The target is an AAA domain-containing protein, and the chain used here may be just one domain of it.

Target sequence: MNKYCDLYDVLERFVGLVKPVEFGLQLGFKDHQIIGELRSVGLHLPRQSGKTTLLSKWCSKHPDEVFIVHGSSPWLEAFKRLSNLPELPPWVSISKIRDNQPLLTDHSTLKKIKYVVVYGSSVIFSYCGLKRKDFNQWVADTFGTEIVVIHLG

The site is mostly helical, with a short strand and adjoining loops. It offers hydrophobic side chains, including Val10, Phe14, Leu17, Phe23 and Leu27, alongside charged ones such as Arg13, Lys19 and Glu37. The binder is a 69-residue minibinder that meets this surface with two helices.

Starting binder sequence: GLEFLQELADAFAEAMEEAKDEARELLKEKEEQGDKELAKQVRQFLKRMDKKMVKFGEYVEKKMEEAQS

Folding the sequences together gives this model.
């Protein structure tokens, strides 16, 4: 008899299926290909589908390991109000990434990050002007290739 | 050489097929539970894996052409 699975458990299972960086290195993948082809997972979640609740749970289960990429201040402000997290994870807007602006987050904090969560991924990439290839390269440059990218679209 | 590239490509394809089998088992689980939304997420995951396999095949073809040039 299977135990109850919810959206969080499904996401954990998807993250568990990412491939080791070693496959990419052996096949001659560039860093952005390692991120995009091997180490990215996603959920296609419509508005009011529990994205905020899912992200809050992911952050509580992976303390100090989550970095948030978002497309708009209203979404981030809603997350701040609703999350009940003792501290918010570090974050950046996609426009700062597109415009190559330096992060305010210190390096010691960045080194702990294992998951980059793109909140509203399908929406923000439709309008921001940053190609997914360039986003994936930015992830590799900022966090290394061992990172897992989670798209909450 | 081409033989080494082929061995690596086969190992990657095998690893991807194993991951698809795990996802197919998860899909059956969610369908049996009647969880239509979670089953949809798993079907979309499988579709994305299929797209990655096609893209991988194109990558390997390109690498083999480059090695023969």
């Amino acid at each position: 008899m299977n135990k109850y699975c919810d959206l969080y458990d499904v996401l954990e299972r998807f993250v568990g299926l990412v491939k080791p960086v070693e496959f990419g290195l052996q096949l001659g993948f560039k860093d952005h290909q390692i991120i995009g082809e091997l180490r990215s997972v996603g959920l296609h979640l419509p508005r009011q589908s529990g994205k905020t609740t899912l992200l809050s749970k992911w952050c509580s289960k992976h303390p100090d390991e989550v970095f948030i990429v978002h497309g708009s201040s209203p979404w981030l402000e809603a997350f701040k109000r609703l999350s009940n997290l003792p501290e918010l994870p570090p974050w950046v807007s996609i426009s700062k990434i597109r415009d190559n602006q330096p992060l305010l987050t210190d390096h010691s904090t960045l080194k702990k990050i294992k998951y980059v969560v793109v909140y509203g991924s399908s929406v923000i990439f439709s309008y921001c002007g940053l190609k997914r290839k360039d986003f994936n390269q930015w992830v590799a440059d900022t966090f290394g290739t061992e990172i897992v990218v989670i798209h909450l679209g | 050489g081409l033989e080494f590239l082929q061995e690596l490509a086969d190992a990657f394809a095998e690893a991807m097929e194993e991951a698809k089998d795990e996802a197919r088992e998860l899909l059956k689980e969610k369908e049996e539970q009647g969880d239509k939304e979670l089953a949809k997420q798993v079907r979309q995951f499988l579709k994305r894996m299929d797209k990655k396999m096609v893209k991988f095949g194109e990558y390997v073809e390109k690498k083999m052409e480059e090695a023969q040039s």

All structures and binding effects described here are computed, and none has been measured. In each round, a script makes an edit to the parent, the best design so far, and the variant is compared with that parent.

## Round 1: E29R

Glu29, in the binder's first helix, only grazes target Arg13. Replacing it with arginine is predicted to be deleterious, and the variant has no reliable pose from which to read contacts. A positive charge beside Arg13 may be repelled, though simply losing the glutamate could matter as much.

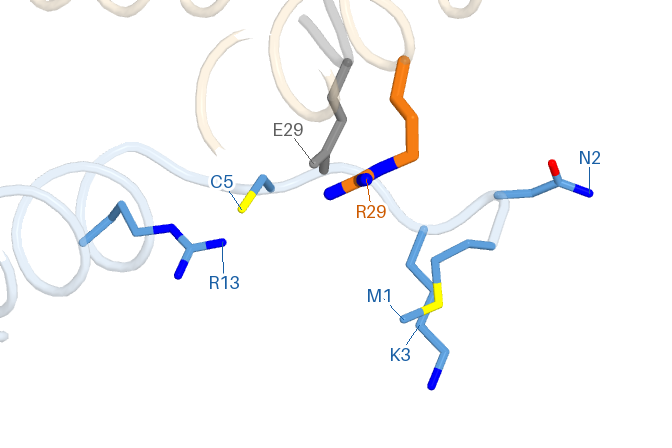
E29R near target Arg13 and Lys3, with the old side chain in gray, the new one in orange and target residues in blue. Throughout, dashed lines are the polar contacts of just the one model drawn; the description keeps to bonds found in a majority of the models.

## Round 2: K63V

Binder Lys63, late in the second helix, makes only marginal contact with target Leu27. With valine here, the design comes out behind in the prediction and cannot be placed confidently. So faint a contact does not explain the loss, although valine's low helix propensity may contribute.

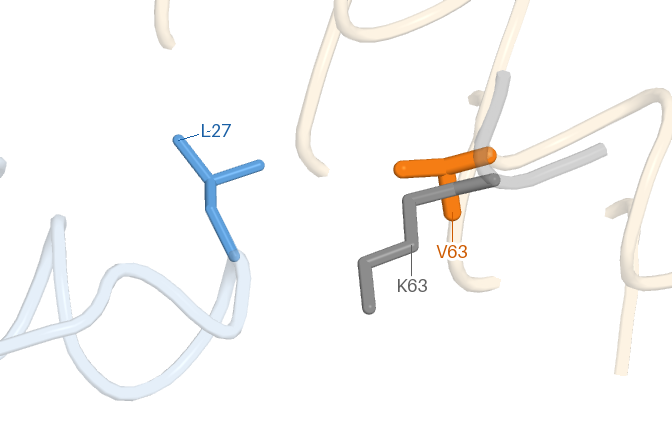
K63V beside target Leu27.

## Round 3: E29N

Binder Glu29, at the fringe of target Arg13, now becomes asparagine. The edit is predicted to be deleterious, and the binding mode is uncertain. Asparagine is uncharged, so repulsion cannot account for both results at this position. The shared cause may be the loss of a negative charge near Arg13.

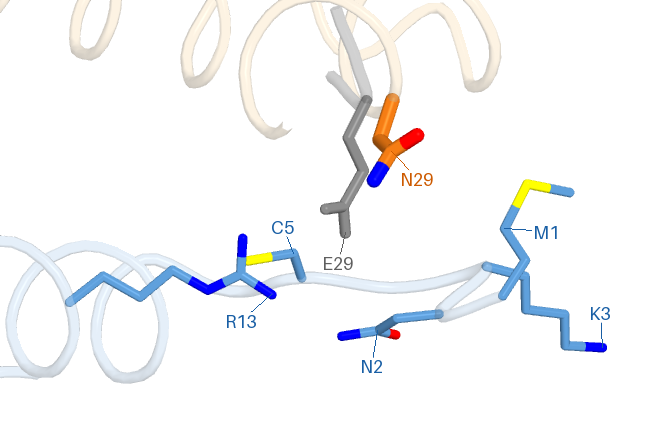
E29N with target Arg13 and Lys3 among the residues nearby.

## Round 4: F45M

Phe45, in the binder's second helix, rests against target Phe14 and Leu17. The methionine variant comes out behind in the prediction, without a dependable pose. Methionine is also hydrophobic, but its flexible chain probably cannot replace the broad, flat face that a phenyl ring presents to this patch.

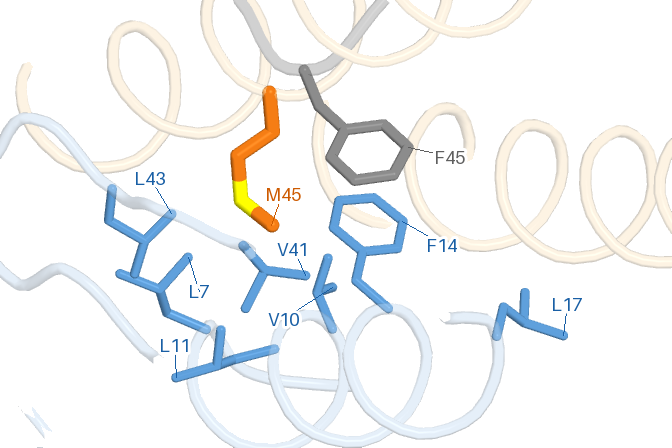
F45M among target Val10, Phe14, Leu17 and Val41.

## Round 5: L26V

Leu26, in the binder's first helix, lies against target Arg13. Shortening it to valine is predicted to be deleterious, and no trustworthy arrangement of the complex emerges. Valine may fail to reach the target, and its branching close to the backbone suits a helix less well.

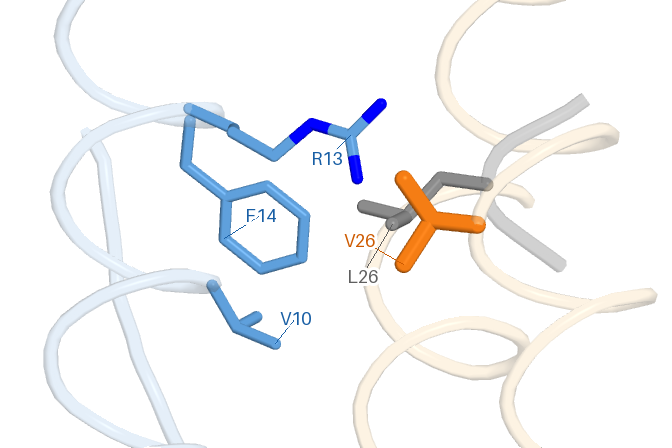
L26V facing target Val10, Arg13 and Phe14.

## Round 6: M16T

Met16, also in the binder's first helix, leans on target Lys19. A change to threonine is predicted to be neutral. Thr16 hydrogen-bonds to Lys19, and binder Phe12 picks up packing against the same lysine. These gains seem to offset the lost methionine contact, and the parent keeps Met16.

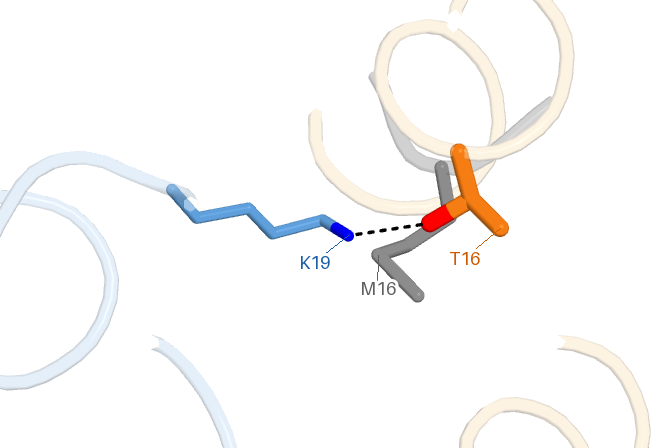
M16T next to target Lys19.

## Round 7: F56L

Binder Phe56, in the second helix, packs against target Leu27. Leucine in its place comes out level in the prediction. Leu56 only brushes target Leu27 and Phe29, which suggests that close packing by a ring is dispensable here. The starting design remains the parent.

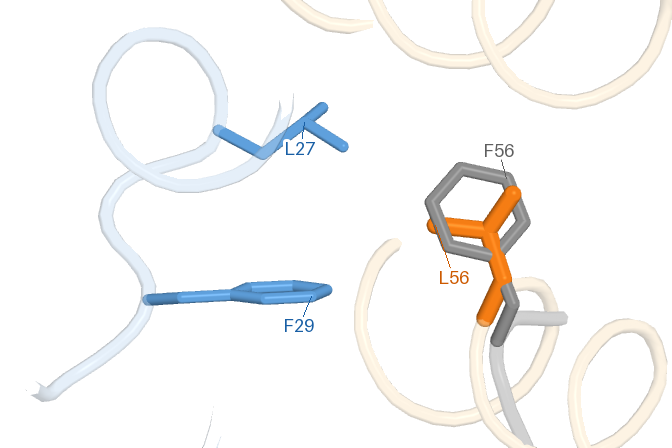
F56L with target Leu27 and Phe29.

## Round 8: Q41I

Gln41, in the binder's second helix, touches target Leu43 and hydrogen-bonds to the backbone of target His44. Swapping it for isoleucine is predicted to be beneficial. Ile41 gives up those contacts and settles against target Phe14 and Leu45. Covering these nonpolar side chains is probably worth more than the hydrogen bond, for which water can compete. Q41I is carried forward.

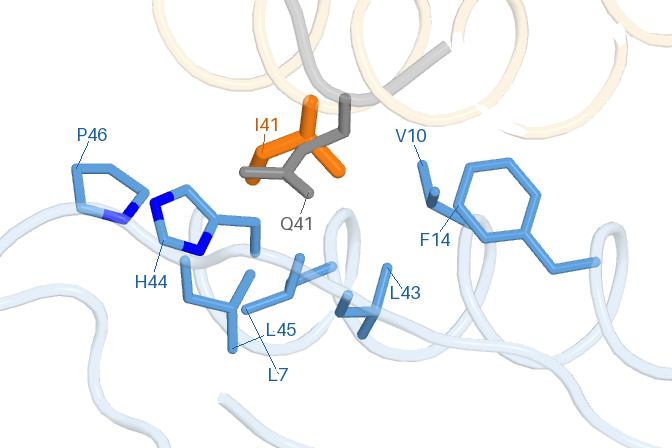
Q41I amid target Phe14, Leu43, His44 and Leu45.

## Round 9: L26Q

In the new parent, binder Leu26 contacts target Val10 as well as Arg13. Glutamine at this position is predicted to be strongly deleterious, and the complex has no convincing pose. Glutamine is long enough, but its polar amide is probably a poor partner for Val10 and the hydrocarbon stem of Arg13. Taken with the valine result, this suggests a need for both reach and nonpolar character.

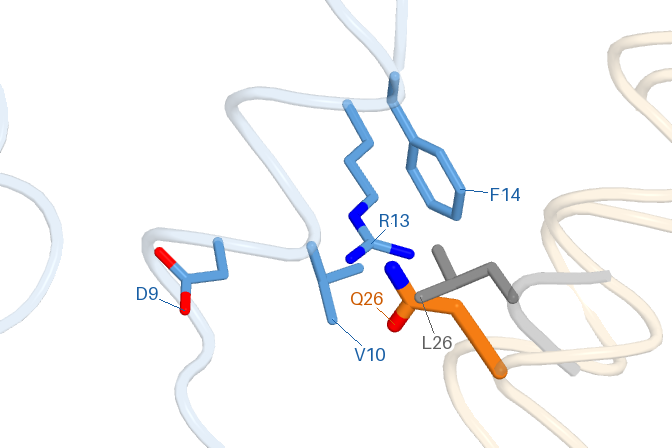
L26Q near target Asp9, Val10, Arg13 and Phe14.

## Round 10: L26M

Binder Leu26, still set against target Val10 and Arg13, is changed to methionine. The variant comes out ahead in the prediction. Met26 holds both contacts and extends to target Phe14. A longer, unbranched, nonpolar chain appears to supply what valine and glutamine each lack. L26M joins Q41I in the parent.

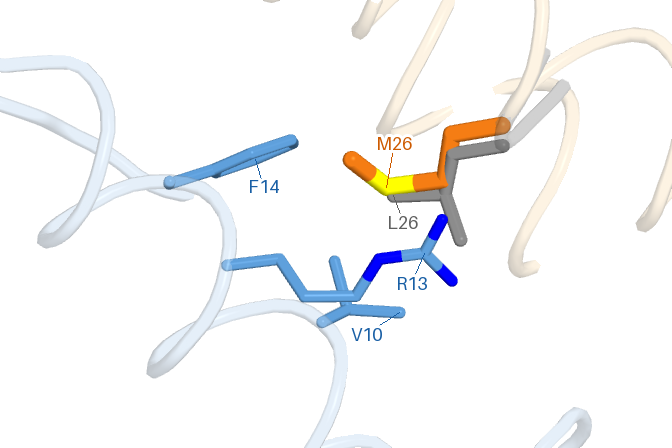
L26M against target Val10, Arg13 and Phe14.

## Round 11: A19S

Ala19, in the binder's first helix, sits against target Leu17. Serine here is predicted to be beneficial. Ser19 preserves the Leu17 contact and adds a hydrogen bond to target Lys19. The likely advantage is that a hydroxyl gains a polar partner while adding little bulk. The parent now carries Q41I/L26M/A19S.

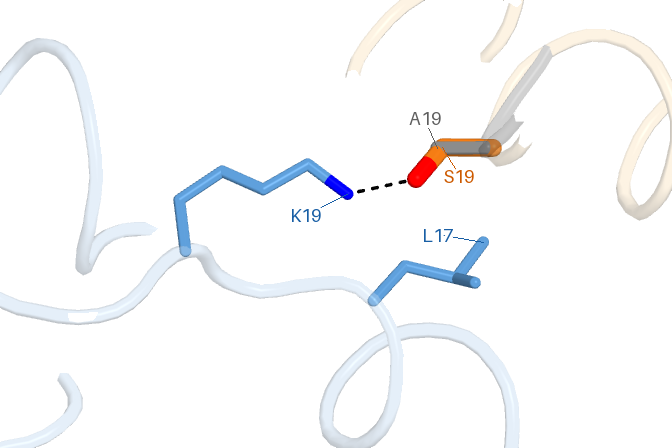
A19S with target Leu17 and Lys19.

## Round 12: R48Q

Binder Arg48, in the second helix, donates a hydrogen bond to the backbone of target Gly42. Replacing it with glutamine is predicted to be neutral. Gln48 bonds to target His44 instead, while binder Phe45 gains contact with target Val41. The new contacts seem to be an even trade for the old bond, and Arg48 stays.

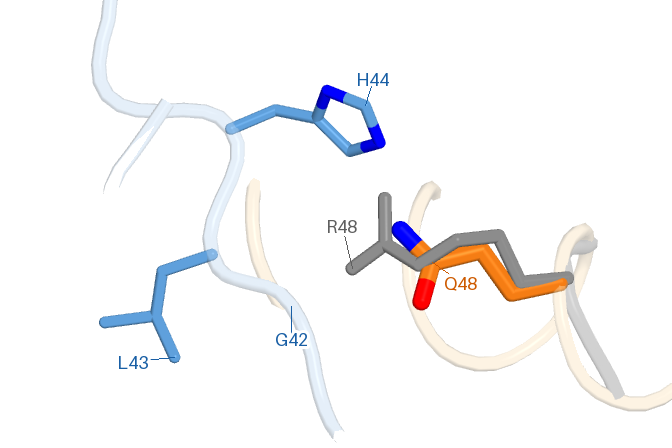
R48Q along target Gly42, Leu43 and His44.

## Round 13: K52R

One helical turn further on, binder Lys52 packs against target Glu37 and hydrogen-bonds to the backbone of that residue and of Ser40. The arginine variant comes out about even in the prediction. Arg52 retains only the Ser40 bond. A long, positive hydrogen-bond donor may be sufficient here, and the parent is unchanged.

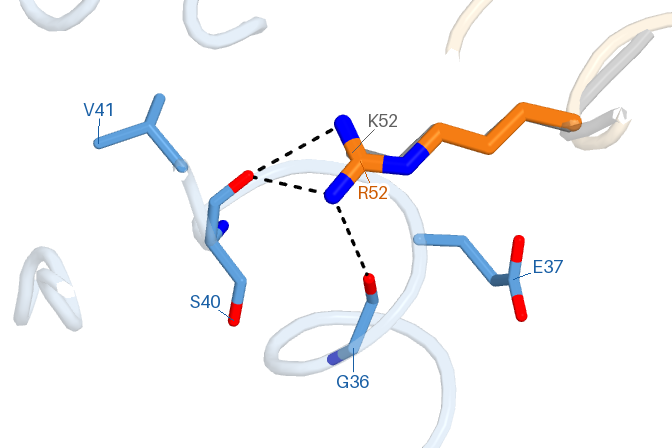
K52R near target Gly36, Glu37, Ser40 and Val41.

## Round 14: F45H

Binder Phe45, which spans target Phe14 and Leu17, is exchanged for histidine. This is predicted to be deleterious. His45 still meets Phe14 but loses Leu17, and binder Val42 also loses its contact with Phe14. A smaller, more polar ring seems to cover the patch poorly. Methionine offers hydrophobicity and histidine a ring, but the position apparently wants both.

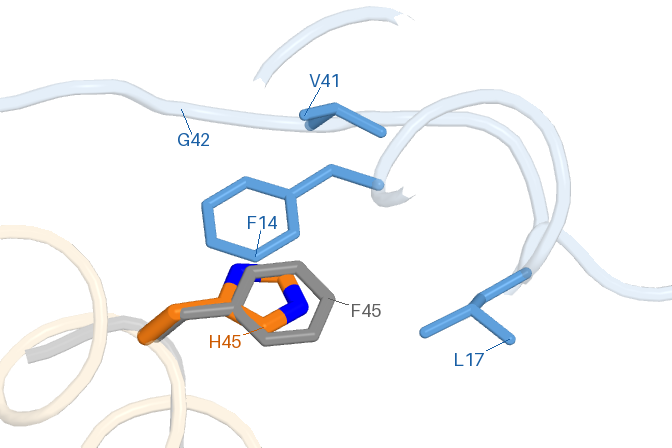
F45H facing target Phe14, Leu17, Val41 and Gly42.

## Round 15: R48K

Binder Arg48, with its hydrogen bond to the target Gly42 backbone, becomes lysine. The predicted effect is neutral. Lys48 just skims target His44, and binder Phe45 again gains contact with target Val41. Both replacements give up the Gly42 bond without a net cost, so it is probably expendable or readily offset. The parent retains arginine.

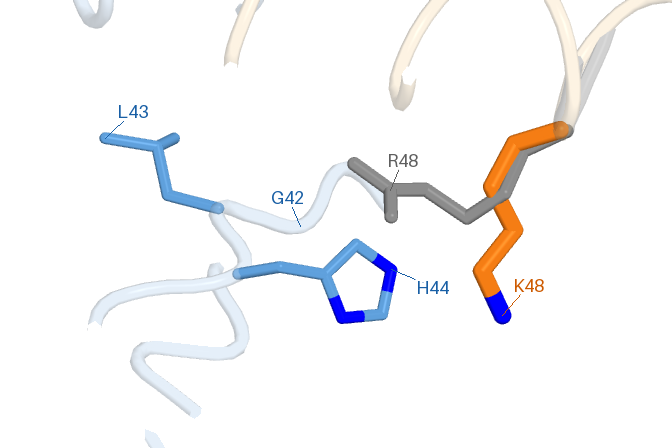
R48K beside target Gly42, Leu43 and His44.

## Round 16: E37Q

The binder's own Glu37, near the start of its second helix, forms a salt bridge with target Lys3. Neutralizing it to glutamine leaves the design level in the prediction. Gln37 loses the bridge and makes only glancing contact with target Ser49. The charge pair may be too exposed to water to contribute much. The edit is not kept.

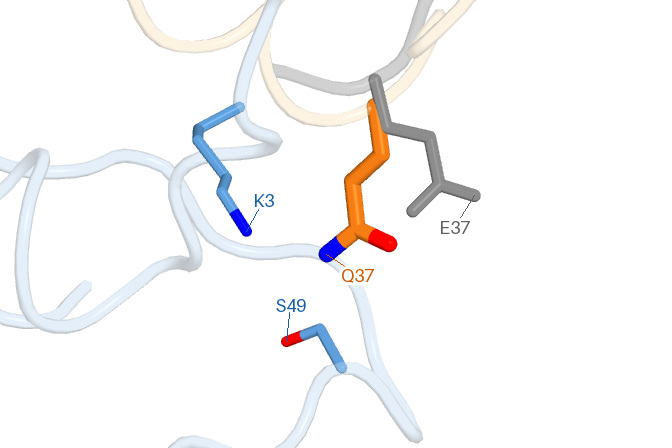
E37Q with target Lys3 and Ser49.

## Round 17: E29W

In the current parent, binder Glu29 forms a salt bridge with target Arg13. The tryptophan variant comes out far behind in the prediction, and its placement on the target is unreliable. Like arginine and asparagine, tryptophan removes the negative charge, which is the likely common cause. Its bulk may add to the penalty, though the comparison is with a different parent. Glu29 remains.

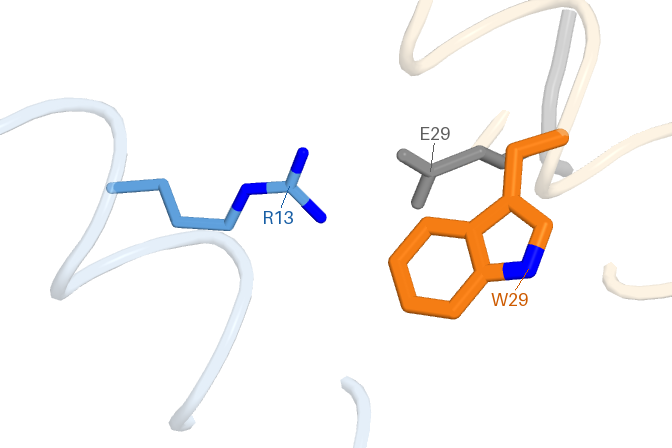
E29W near target Arg13, with the variant overlaid on the earlier design's pose.

## The resulting design

The best design overall is the parent from round 11, carrying A19S/L26M/Q41I. It comes out far ahead of the starting design in the prediction, and its interface is modelled with confidence.

Final binder sequence: GLEFLQELADAFAEAMEESKDEAREMLKEKEEQGDKELAKIVRQFLKRMDKKMVKFGEYVEKKMEEAQS

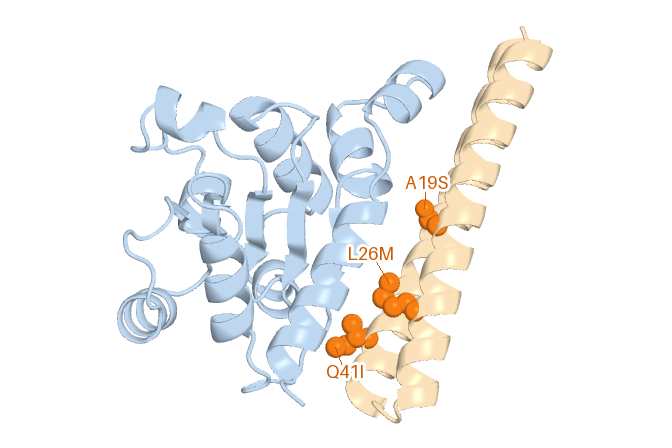
The whole final complex, with the target in pale blue, the binder in pale orange and the side chains changed from the start as orange spheres.

## What this target wants

The predictions favor thorough nonpolar coverage of target Phe14 and its neighbors Val10, Leu17 and Leu45. On the binder, that means a long, flexible hydrophobic side chain at position 26, where methionine does best, a hydrophobic one such as isoleucine at 41, and a phenyl ring at 45. Binder Leu38 and Val42 complete this cluster in the model. A second cluster sets binder Phe12, Ala15, Phe56 and Tyr59 against the patch formed by target Phe23, Leu27 and Phe29. Of these, only Phe56 is tested, and it tolerates leucine.

Among polar contacts, the predictions favor glutamate at binder position 29, opposite target Arg13, and a small hydroxyl side chain at binder position 19, within reach of target Lys19. Binder positions 16, 37, 48 and 52 accept the substitutions tried, so a hydrogen bond or salt bridge in a model is not necessarily an important one.

The changes to avoid, by these predictions, are a short or polar side chain at binder position 26, methionine or histidine at 45, loss of the negative charge at 29, and valine at 63.